A minibinder for a DP-EP family protein

The target was a DP-EP family protein from Oxalobacteraceae, possibly a single domain of it, with this sequence: MSKLTASTQFLNVLVQVKPGTKPGTQYTVQTAPAIPYVTQPDTVINYQIYDTSGFDIVFTGVTVVPADNDQLSPASVSISGKQLTFTDANTKSITFNIILNFKDKDGVEFSHDPQIQNDPQS

The binder, a miniprotein of 73 residues, began as: QELGYDDYDPSKGDYDLMFVYKPHAILKSPEVILQKRRQFRQWARETLGIPAENVRFRVDKKENTLYVYMKLN

Here is the predicted structure of the unmutated complex.
């Protein structure tokens, strides 16, 4: 069974949280890559909080647009709150808008609205 | 038929659900399921620093889902 072997693509997206610079914005969020580019079927996408400028930040969830898509699985947030993970079937060429939701230790909630780009290959 | 499964019972363990892997491709073959388990263990080790012995799995064939649990320190 040497041919069991399509590798699973894993895309690890690093999340950085910094203090906001404008009134009404307590935090800003950047990700690397800014737009994950999915090229393999059944790709695992993991958002990992790696640098929070000394703040205690966790994921609280994600919203996907369109919500009733057939590509992205339900997401899981790790017990530490530092990883948020889902699967992308990548059978259709579509761009998703997602909303990553966060909170700090004081219960201040904020979000970041990145995109994910599917590129199924023929 | 039972090859390739991990019967982890989350009600009795201290492992936390980390991934719900729901691929488009059907999780049917025990050898495919074992390959995916190895790939998740390798990725967890390399990316999250979690040793392979701290990763557990549960397969739900009706839902075509591999649940991945990890023990964090």
């Amino acid at each position: 069974m040497s041919k069991l072997t399509a590798s699973t693509q894993f895309l690890n997206v690093l999340v950085q949280v910094k203090p906001g610079t404008k009134p009404g914005t307590q935090y800003t969020v950047q990700t690397a890559p800014a737009i994950p580019y999915v090229t393999q079927p059944d790709t695992v996408i993991n958002y990992q909080i790696y640098d929070t400028s000394g703040f205690d930040i966790v994921f609280t969830g994600v919203t996907v647009v369109p919500a009733d898509n057939d590509q992205l699985s339900p997401a899981s947030v790790s017990i530490s709150g530092k990883q948020l993970t889902f699967t992308d079937a990548n059978t259709k060429s579509i761009t998703f808008n997602i909303i990553l939701n966060f909170k700090d230790k004081d219960g201040v909630e904020f979000s970041h609205d990145p995109q994910i780009q599917n590129d199924p290959q023929s | 038929q039972e090859l390739g499964y991990d019967d982890y019972d989350p009600s009795k363990g201290d492992y936390d659900l980390m991934f719900v892997y729901k691929p488009h491709a059907i999780l049917k073959s025990p050898e495919v399921i074992l390959q995916k388990r190895r790939q998740f263990r390798q990725w967890a080790r390399e990316t999250l620093g979690i040793p392979a012995e701290n990763v557990r799995f549960r397969v739900d064939k009706k839902e075509n889902t591999l649940y991945v649990y990890m023990k964090l320190n």

The site lay across strands of the target, where hydrophobic Phe10 and Val44 sat among polar residues such as Asn12, Asp42, Asn46, Thr85 and Thr87. It also took in a short helix around Leu4 and several loop residues, including the stretch from Ser76 to Ser80.

Every structure described here, like every gain, loss or tie, was computed rather than measured. Each step applied one or more swaps to the best design so far, initially the starting design, which could not be placed reliably on the target.

In the first step, Asp16Arg left the predicted hold of the binder on the target looser than at the start. The swap reversed a charge in the binder's first strand, but neither version had a dependable pose from which to read a cause. It was dropped.

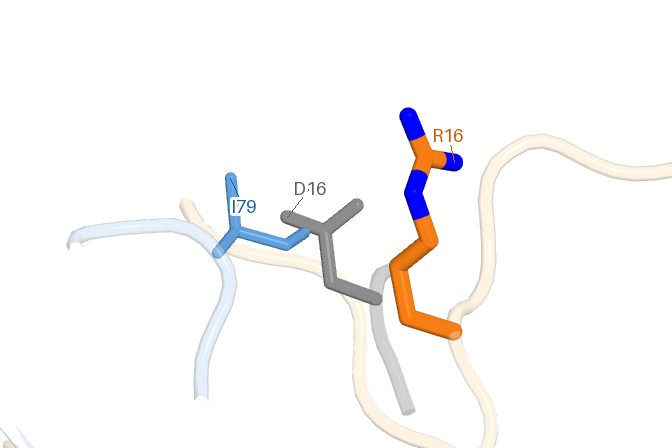
Binder swap Asp16Arg, with the old side chain in gray, the new one in orange and target Ile79 in blue. Only one of the repeated predictions is pictured each time, with dashes for its possible hydrogen bonds; the text counts only contacts that most of the models share.

Lys22Ala, in the same strand, seemed inconsequential for predicted binding. Cutting a long, positive side chain back to a methyl group still left the binder without a defined position, and the lysine stayed.

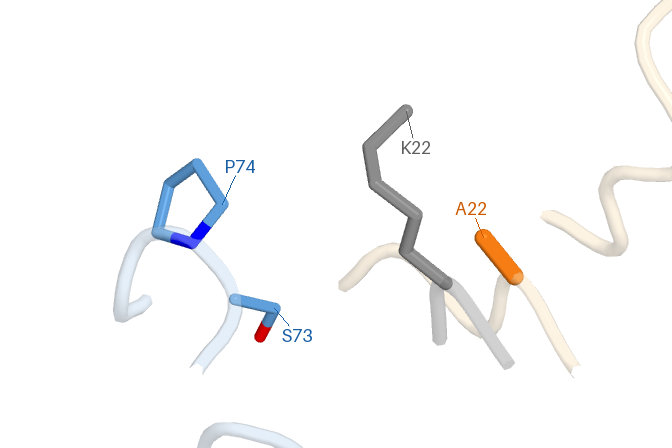
Binder swap Lys22Ala, with target Ser73 and Pro74.

Asp16Tyr, His24Lys and Glu31Trp together amounted to a predicted loss. They put aromatic rings in place of acids in the first strand and first helix, and a positive charge in the loop between. No credible interface emerged to show which was responsible, and none was kept.

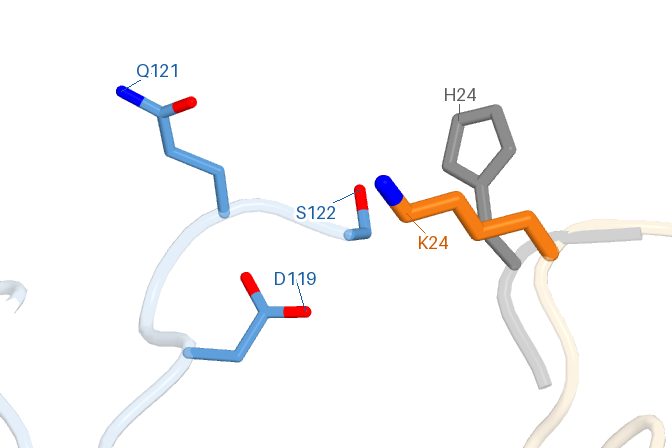
His24Lys, with the old binder laid onto the new pose, and target Asp119, Gln121 and Ser122.

Phe40Asn left the modelled hold looser and was discarded. A small amide replaced a large hydrophobic ring in the binder's first helix, which may have cost packing or helix stability, although no trustworthy contacts were available to confirm this.

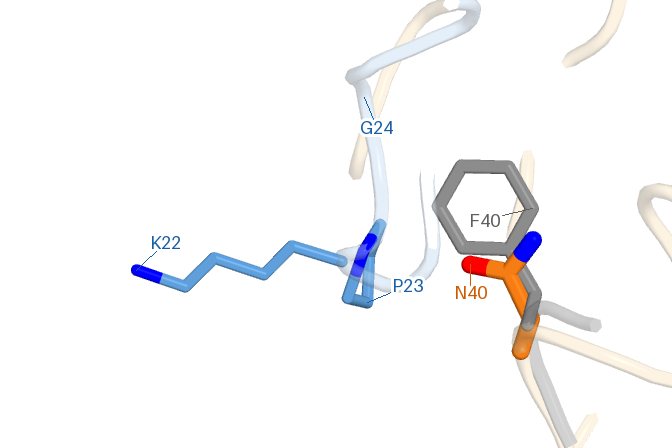
Phe40Asn, with the old binder laid onto the new pose, and the target's Lys22, Pro23 and Gly24.

Leu17Gly, Ala25Ile and Phe40Ile appeared to make little difference to predicted binding. The binder's strand lost a side chain, its loop gained bulk and its helix stayed hydrophobic at position 40. Its placement remained uncertain, and the starting design stood.

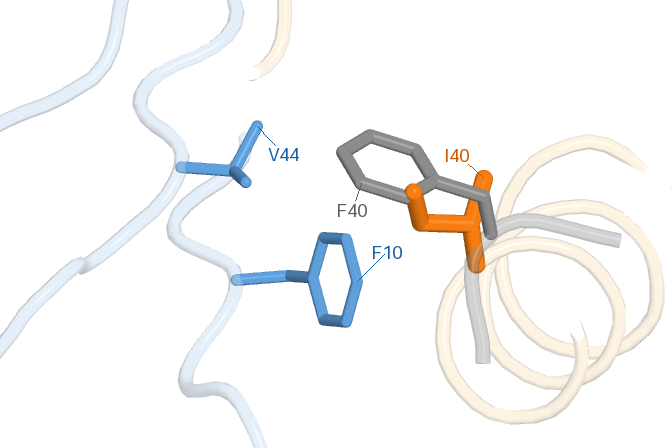
Binder swap Phe40Ile, with target Phe10 and Val44.

Asp16Asn, Glu31Asp and Leu72Val were, by the computation, a non-event for binding. These conservative swaps neutralized one acid and shortened two side chains without settling the binder on the target. They were not carried forward.

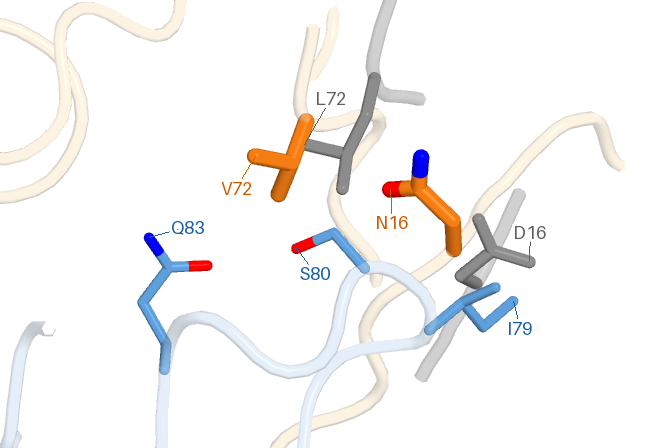
Binder swaps Asp16Asn and Leu72Val, with target Ile79, Ser80 and Gln83.

Phe19His, Lys22Asn and Ala25Asn left the expected hold about as it was. Each new side chain could donate and accept hydrogen bonds, but no well-defined complex resulted, and the set was passed over.

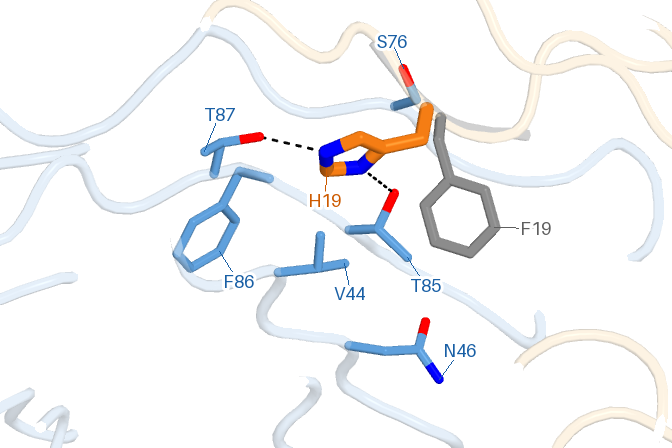
Binder swap Phe19His, with target residues including Val44, Asn46, Ser76 and Thr85.

Asp16Glu, His24Asp and Gln35Ser seemed unfavorable to predicted binding. They lengthened an acid in the strand, added another in the loop and shortened a polar side chain in the helix. With the pose still unresolved, the cause was unclear, and the starting design remained the best so far.

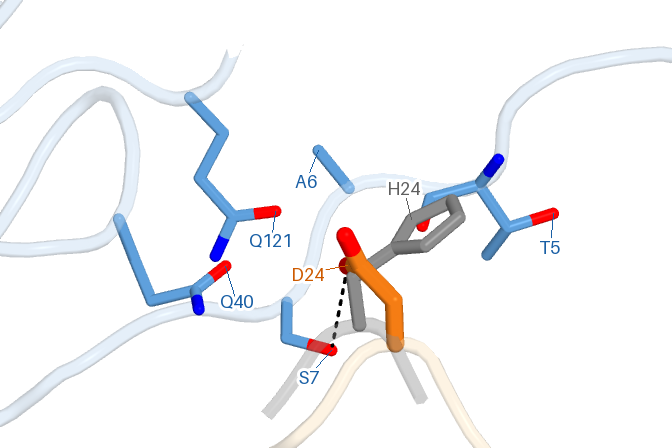
His24Asp, with the old binder laid onto the new pose, and target Thr5, Ala6, Ser7, Gln40 and Gln121.

Leu17Gln with Leu72Glu was a predicted gain, and the pair entered the best design so far. The binder now took a definite position, in which Gln17 of its first strand grazed target Ser78 and Ile79, and Glu72, near its C terminus, grazed target Ser80. Polar side chains plausibly suited this serine-rich loop better than leucines, which cannot hydrogen-bond to hydroxyl groups through their side chains. The contacts were light, however, and neither swap was tested alone.

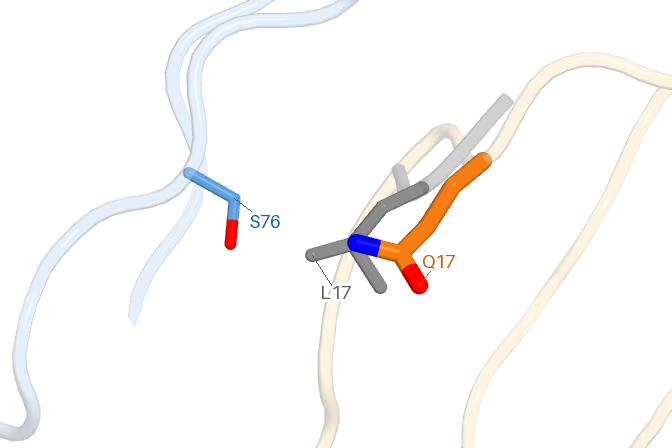
Binder swap Leu17Gln, with target Ser76.

Ala25Leu left the modelled hold essentially unchanged and was not adopted at this step. Either residue in this binder loop hydrogen-bonded to target Asp42 through its backbone, which may explain the indifference. Elsewhere, new packing against target Ile79 and Gln83 and a bond to Ala6 came with the loss of bonds to target Thr5 and Thr8.

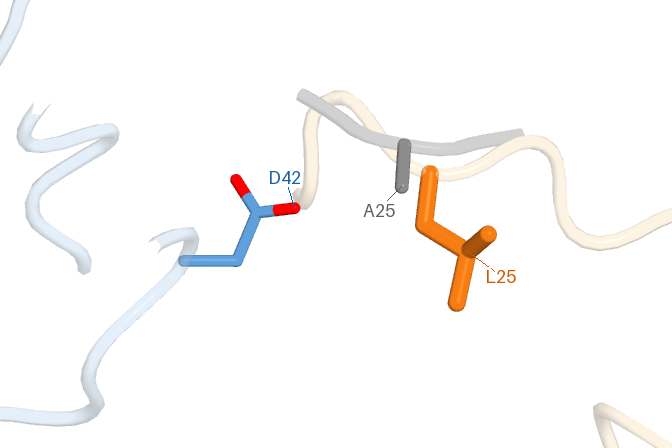
Binder swap Ala25Leu, with target Asp42.

Asp16Glu with His24Phe appeared to harm predicted binding, and both were rejected. Binder Asp16 had rested against target Ile79, while His24 had lain against target Ala89 and bonded through its backbone to Asp42. Afterward the pose was no longer reliable. A phenyl ring may have been a poor neighbor for the target's acid, but the longer side chain at position 16 could also have interfered.

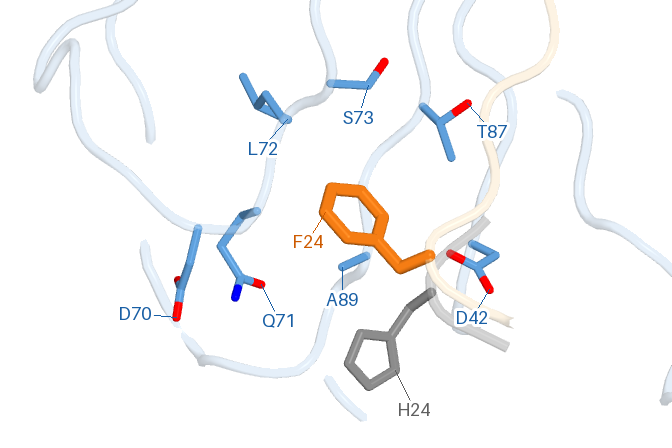
Binder swap His24Phe, with target residues including Asp42, Thr87 and Ala89.

Phe19Ile, Phe40Tyr and Leu48Ala counted as a computed loss and were set aside. Binder Phe19 had leaned on target Thr85, Phe40 had covered target Phe10 and Val44, and Leu48 had brushed target Asn46, Gln48 and Gln83. The variant had no secure placement. A hydroxyl pushed into the hydrophobic patch was one possible cause, and lost bulk at the other two positions was another.

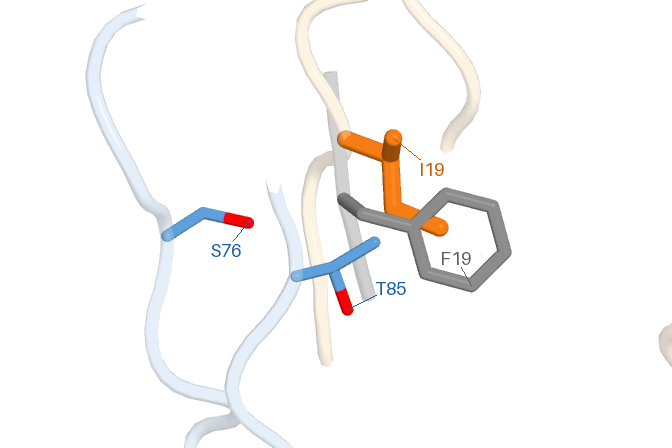
Binder swap Phe19Ile, with target Ser76 and Thr85.

Val20Ala left the predicted hold tighter and was kept. The valine, in the first strand, had only skimmed target Ser76 and Thr87, and alanine did the same while also brushing Ser73. Elsewhere, binder Tyr21 and Gln39 gained hydrogen bonds to the backbone of target Asp42 and Ala6, respectively, and binder Val32 met target Leu4, although helix contacts with target Thr5, Phe10 and Asn12 lapsed. The smaller side chain probably acted indirectly, letting the binder settle differently.

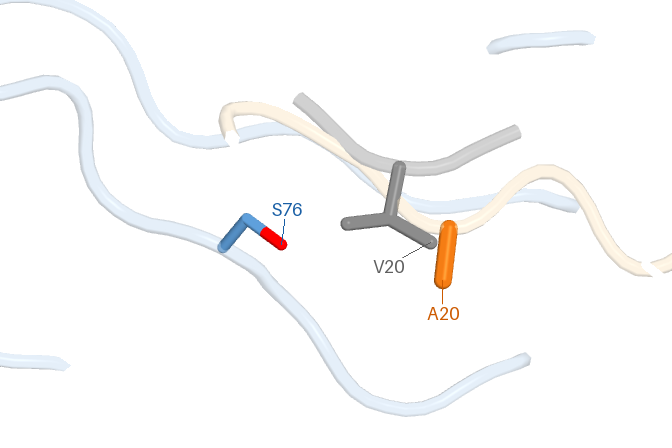
Binder swap Val20Ala, with target Ser76.

Pro23Val seemed of no consequence for modelled binding, so the proline stayed. Its ring had sat against target Asp42, which valine scarcely reached. Binder Thr47 regained target Asn12, while contacts with target Phe86 and Leu4 disappeared, as did the backbone bond from binder Ala25 to Asp42. Close packing at this loop position was apparently dispensable.

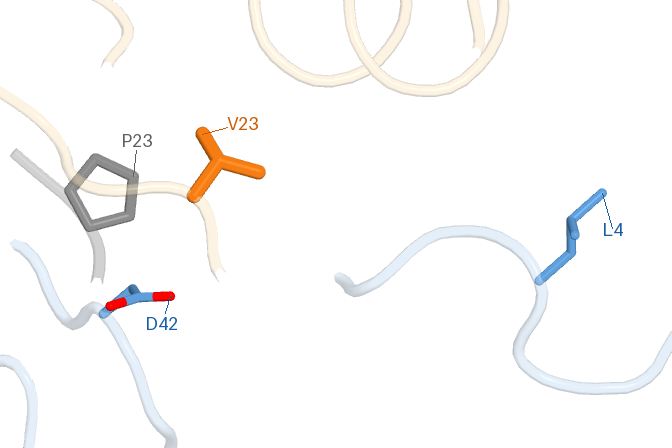
Binder swap Pro23Val, with target Leu4 and Asp42.

Pro23Val, Ala25Leu and Ile26Gly together were a large predicted gain, and all three were carried forward. The swapped loop residues actually engaged the target less. Val23 and Leu25 only brushed target Asp42, where there had been packing and a backbone bond, and positions 25 and 26 gave up target Leu4. Binder Phe19 and His24 also shed some packing. In exchange, binder Gln17 closed onto target Ser76 and bonded to its backbone, and binder Trp43 reached target Val44.

A more flexible loop may have allowed the strand and helix to seat better. Pro23Val and Ala25Leu had each been neutral alone, the latter in an earlier design, but Ile26Gly was never isolated, so the benefit could have come from the glycine or from the combination.

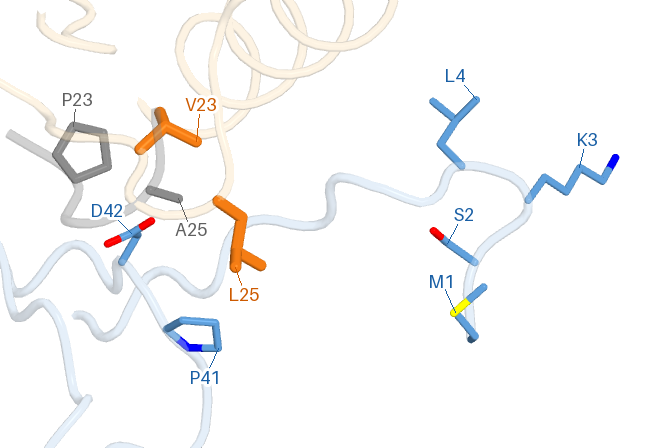
Binder swaps Ala25Leu and Pro23Val, with target Met1 to Leu4, Pro41 and Asp42.

Gln17Glu, Trp43Phe and Glu72Ser left the expected hold far looser and were discarded. Binder Gln17 had hydrogen-bonded to target Ser76 and Thr85, and Glu72 to target Ser78 and Ser80, while Trp43 had spanned target Phe10, Val44 and Asn46. No dependable pose survived. Any of the swaps could have contributed, since glutamate lacks the amide donor of glutamine, phenylalanine covers less surface than tryptophan, and serine has neither the reach nor the charge of glutamate.

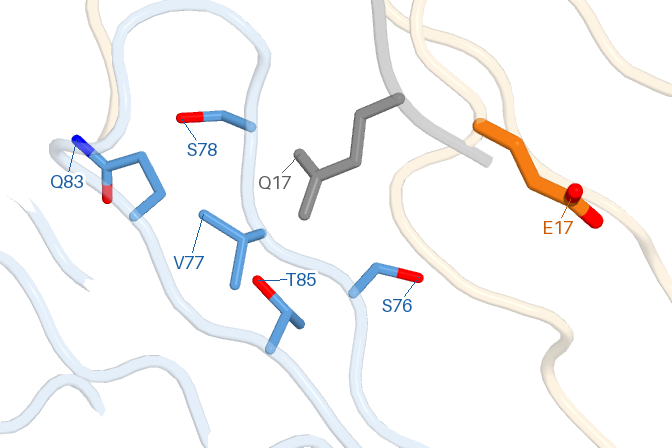
Binder swap Gln17Glu, with target Ser76, Val77, Ser78, Gln83 and Thr85.

Arg37Met appeared favorable to predicted binding and joined the best design so far. Neither residue at this position in the first helix made lasting contact with the target, so the contacts did not explain the result. An effect on the binder's own fold was possible.

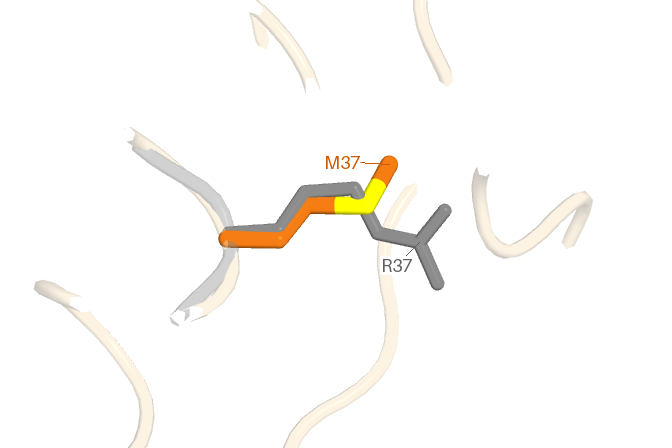
Binder swap Arg37Met, with no target residue close enough to be drawn.

Gln17Leu with Leu48Asn was a large computed loss, and neither was retained. The binder again lacked a convincing position. A leucine side chain could not have made the hydrogen bonds of Gln17 to target Ser76 and Thr85, a reading consistent with the earlier gain when glutamine arrived. Binder Leu48 had only light contact with target Asn12, Asn46, Gln48 and Gln83, but asparagine there might have unsettled the helix.

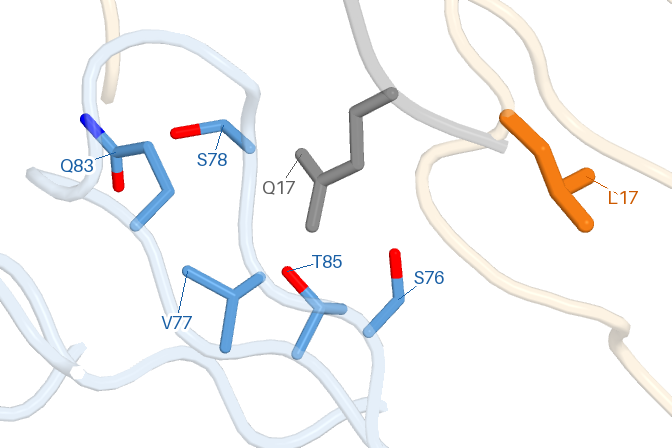
Gln17Leu, with the variant laid onto the earlier design's pose, and target Ser76 to Ser78, Gln83 and Thr85.

Trp43Ile with Leu48Tyr left the modelled hold much looser, and the pair was dropped. Binder Trp43 had lain across target Phe10 and Asn46, with Leu48 at the polar rim, whereas the variant could not be placed with confidence. Isoleucine probably could not replace the broad indole face, and tyrosine may have crowded the rim, but their effects were not separated.

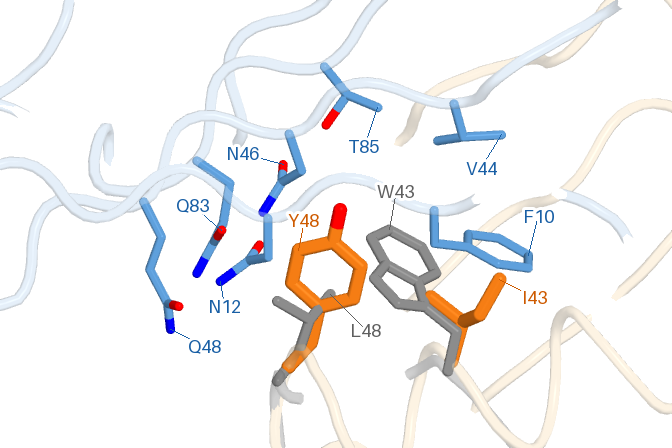
Leu48Tyr and Trp43Ile, with the variant laid onto the earlier design's pose, and target residues including Phe10, Asn12, Val44 and Asn46.

The best design overall carried Leu17Gln, Val20Ala, Pro23Val, Ala25Leu, Ile26Gly, Arg37Met and Leu72Glu. It had a confidently modelled interface and was predicted to bind far better than the start. Its sequence was: QELGYDDYDPSKGDYDQMFAYKVHLGLKSPEVILQKMRQFRQWARETLGIPAENVRFRVDKKENTLYVYMKEN

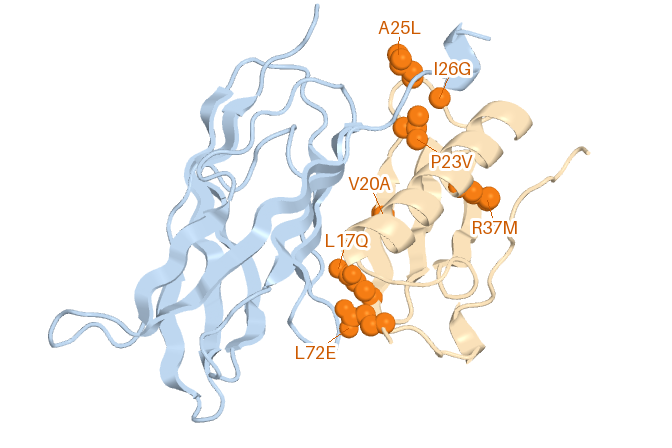
The final complex, with the target in pale blue, the binder in pale orange and side chains that differ from the start as orange spheres.

Against this target, the predictions favored polar partners for the serine-rich loop. Binder position 17 was best served by glutamine, bonding to target Ser76 and Thr85, and position 72 by glutamate, bonding to target Ser78 and Ser80. The backbones of binder Asp16 and Met18 added bonds to target Ile79 and Ser76. Farther along, the favored design used rings, with Phe19 against target Thr85, and Tyr21 and His24 both hydrogen-bonding to target Asp42.

For the target's hydrophobic patch at Phe10 and Val44, the predictions favored the large aromatics Phe40 and Trp43 on the binder helix. These were flanked by polar residues, with Lys36 and Gln39 bonding to target Thr8, Gln35 against target Leu4 and Thr47 against target Asn12. Alanine at binder position 20, methionine at 37 and a loop combining Val23, Leu25 and Gly26 were also preferred, despite little or no direct contact. The changes to avoid, judged mostly from combined swaps, were those that removed the amide at 17, shrank the ring at 43, added polarity at 40, or replaced His24 or Leu48.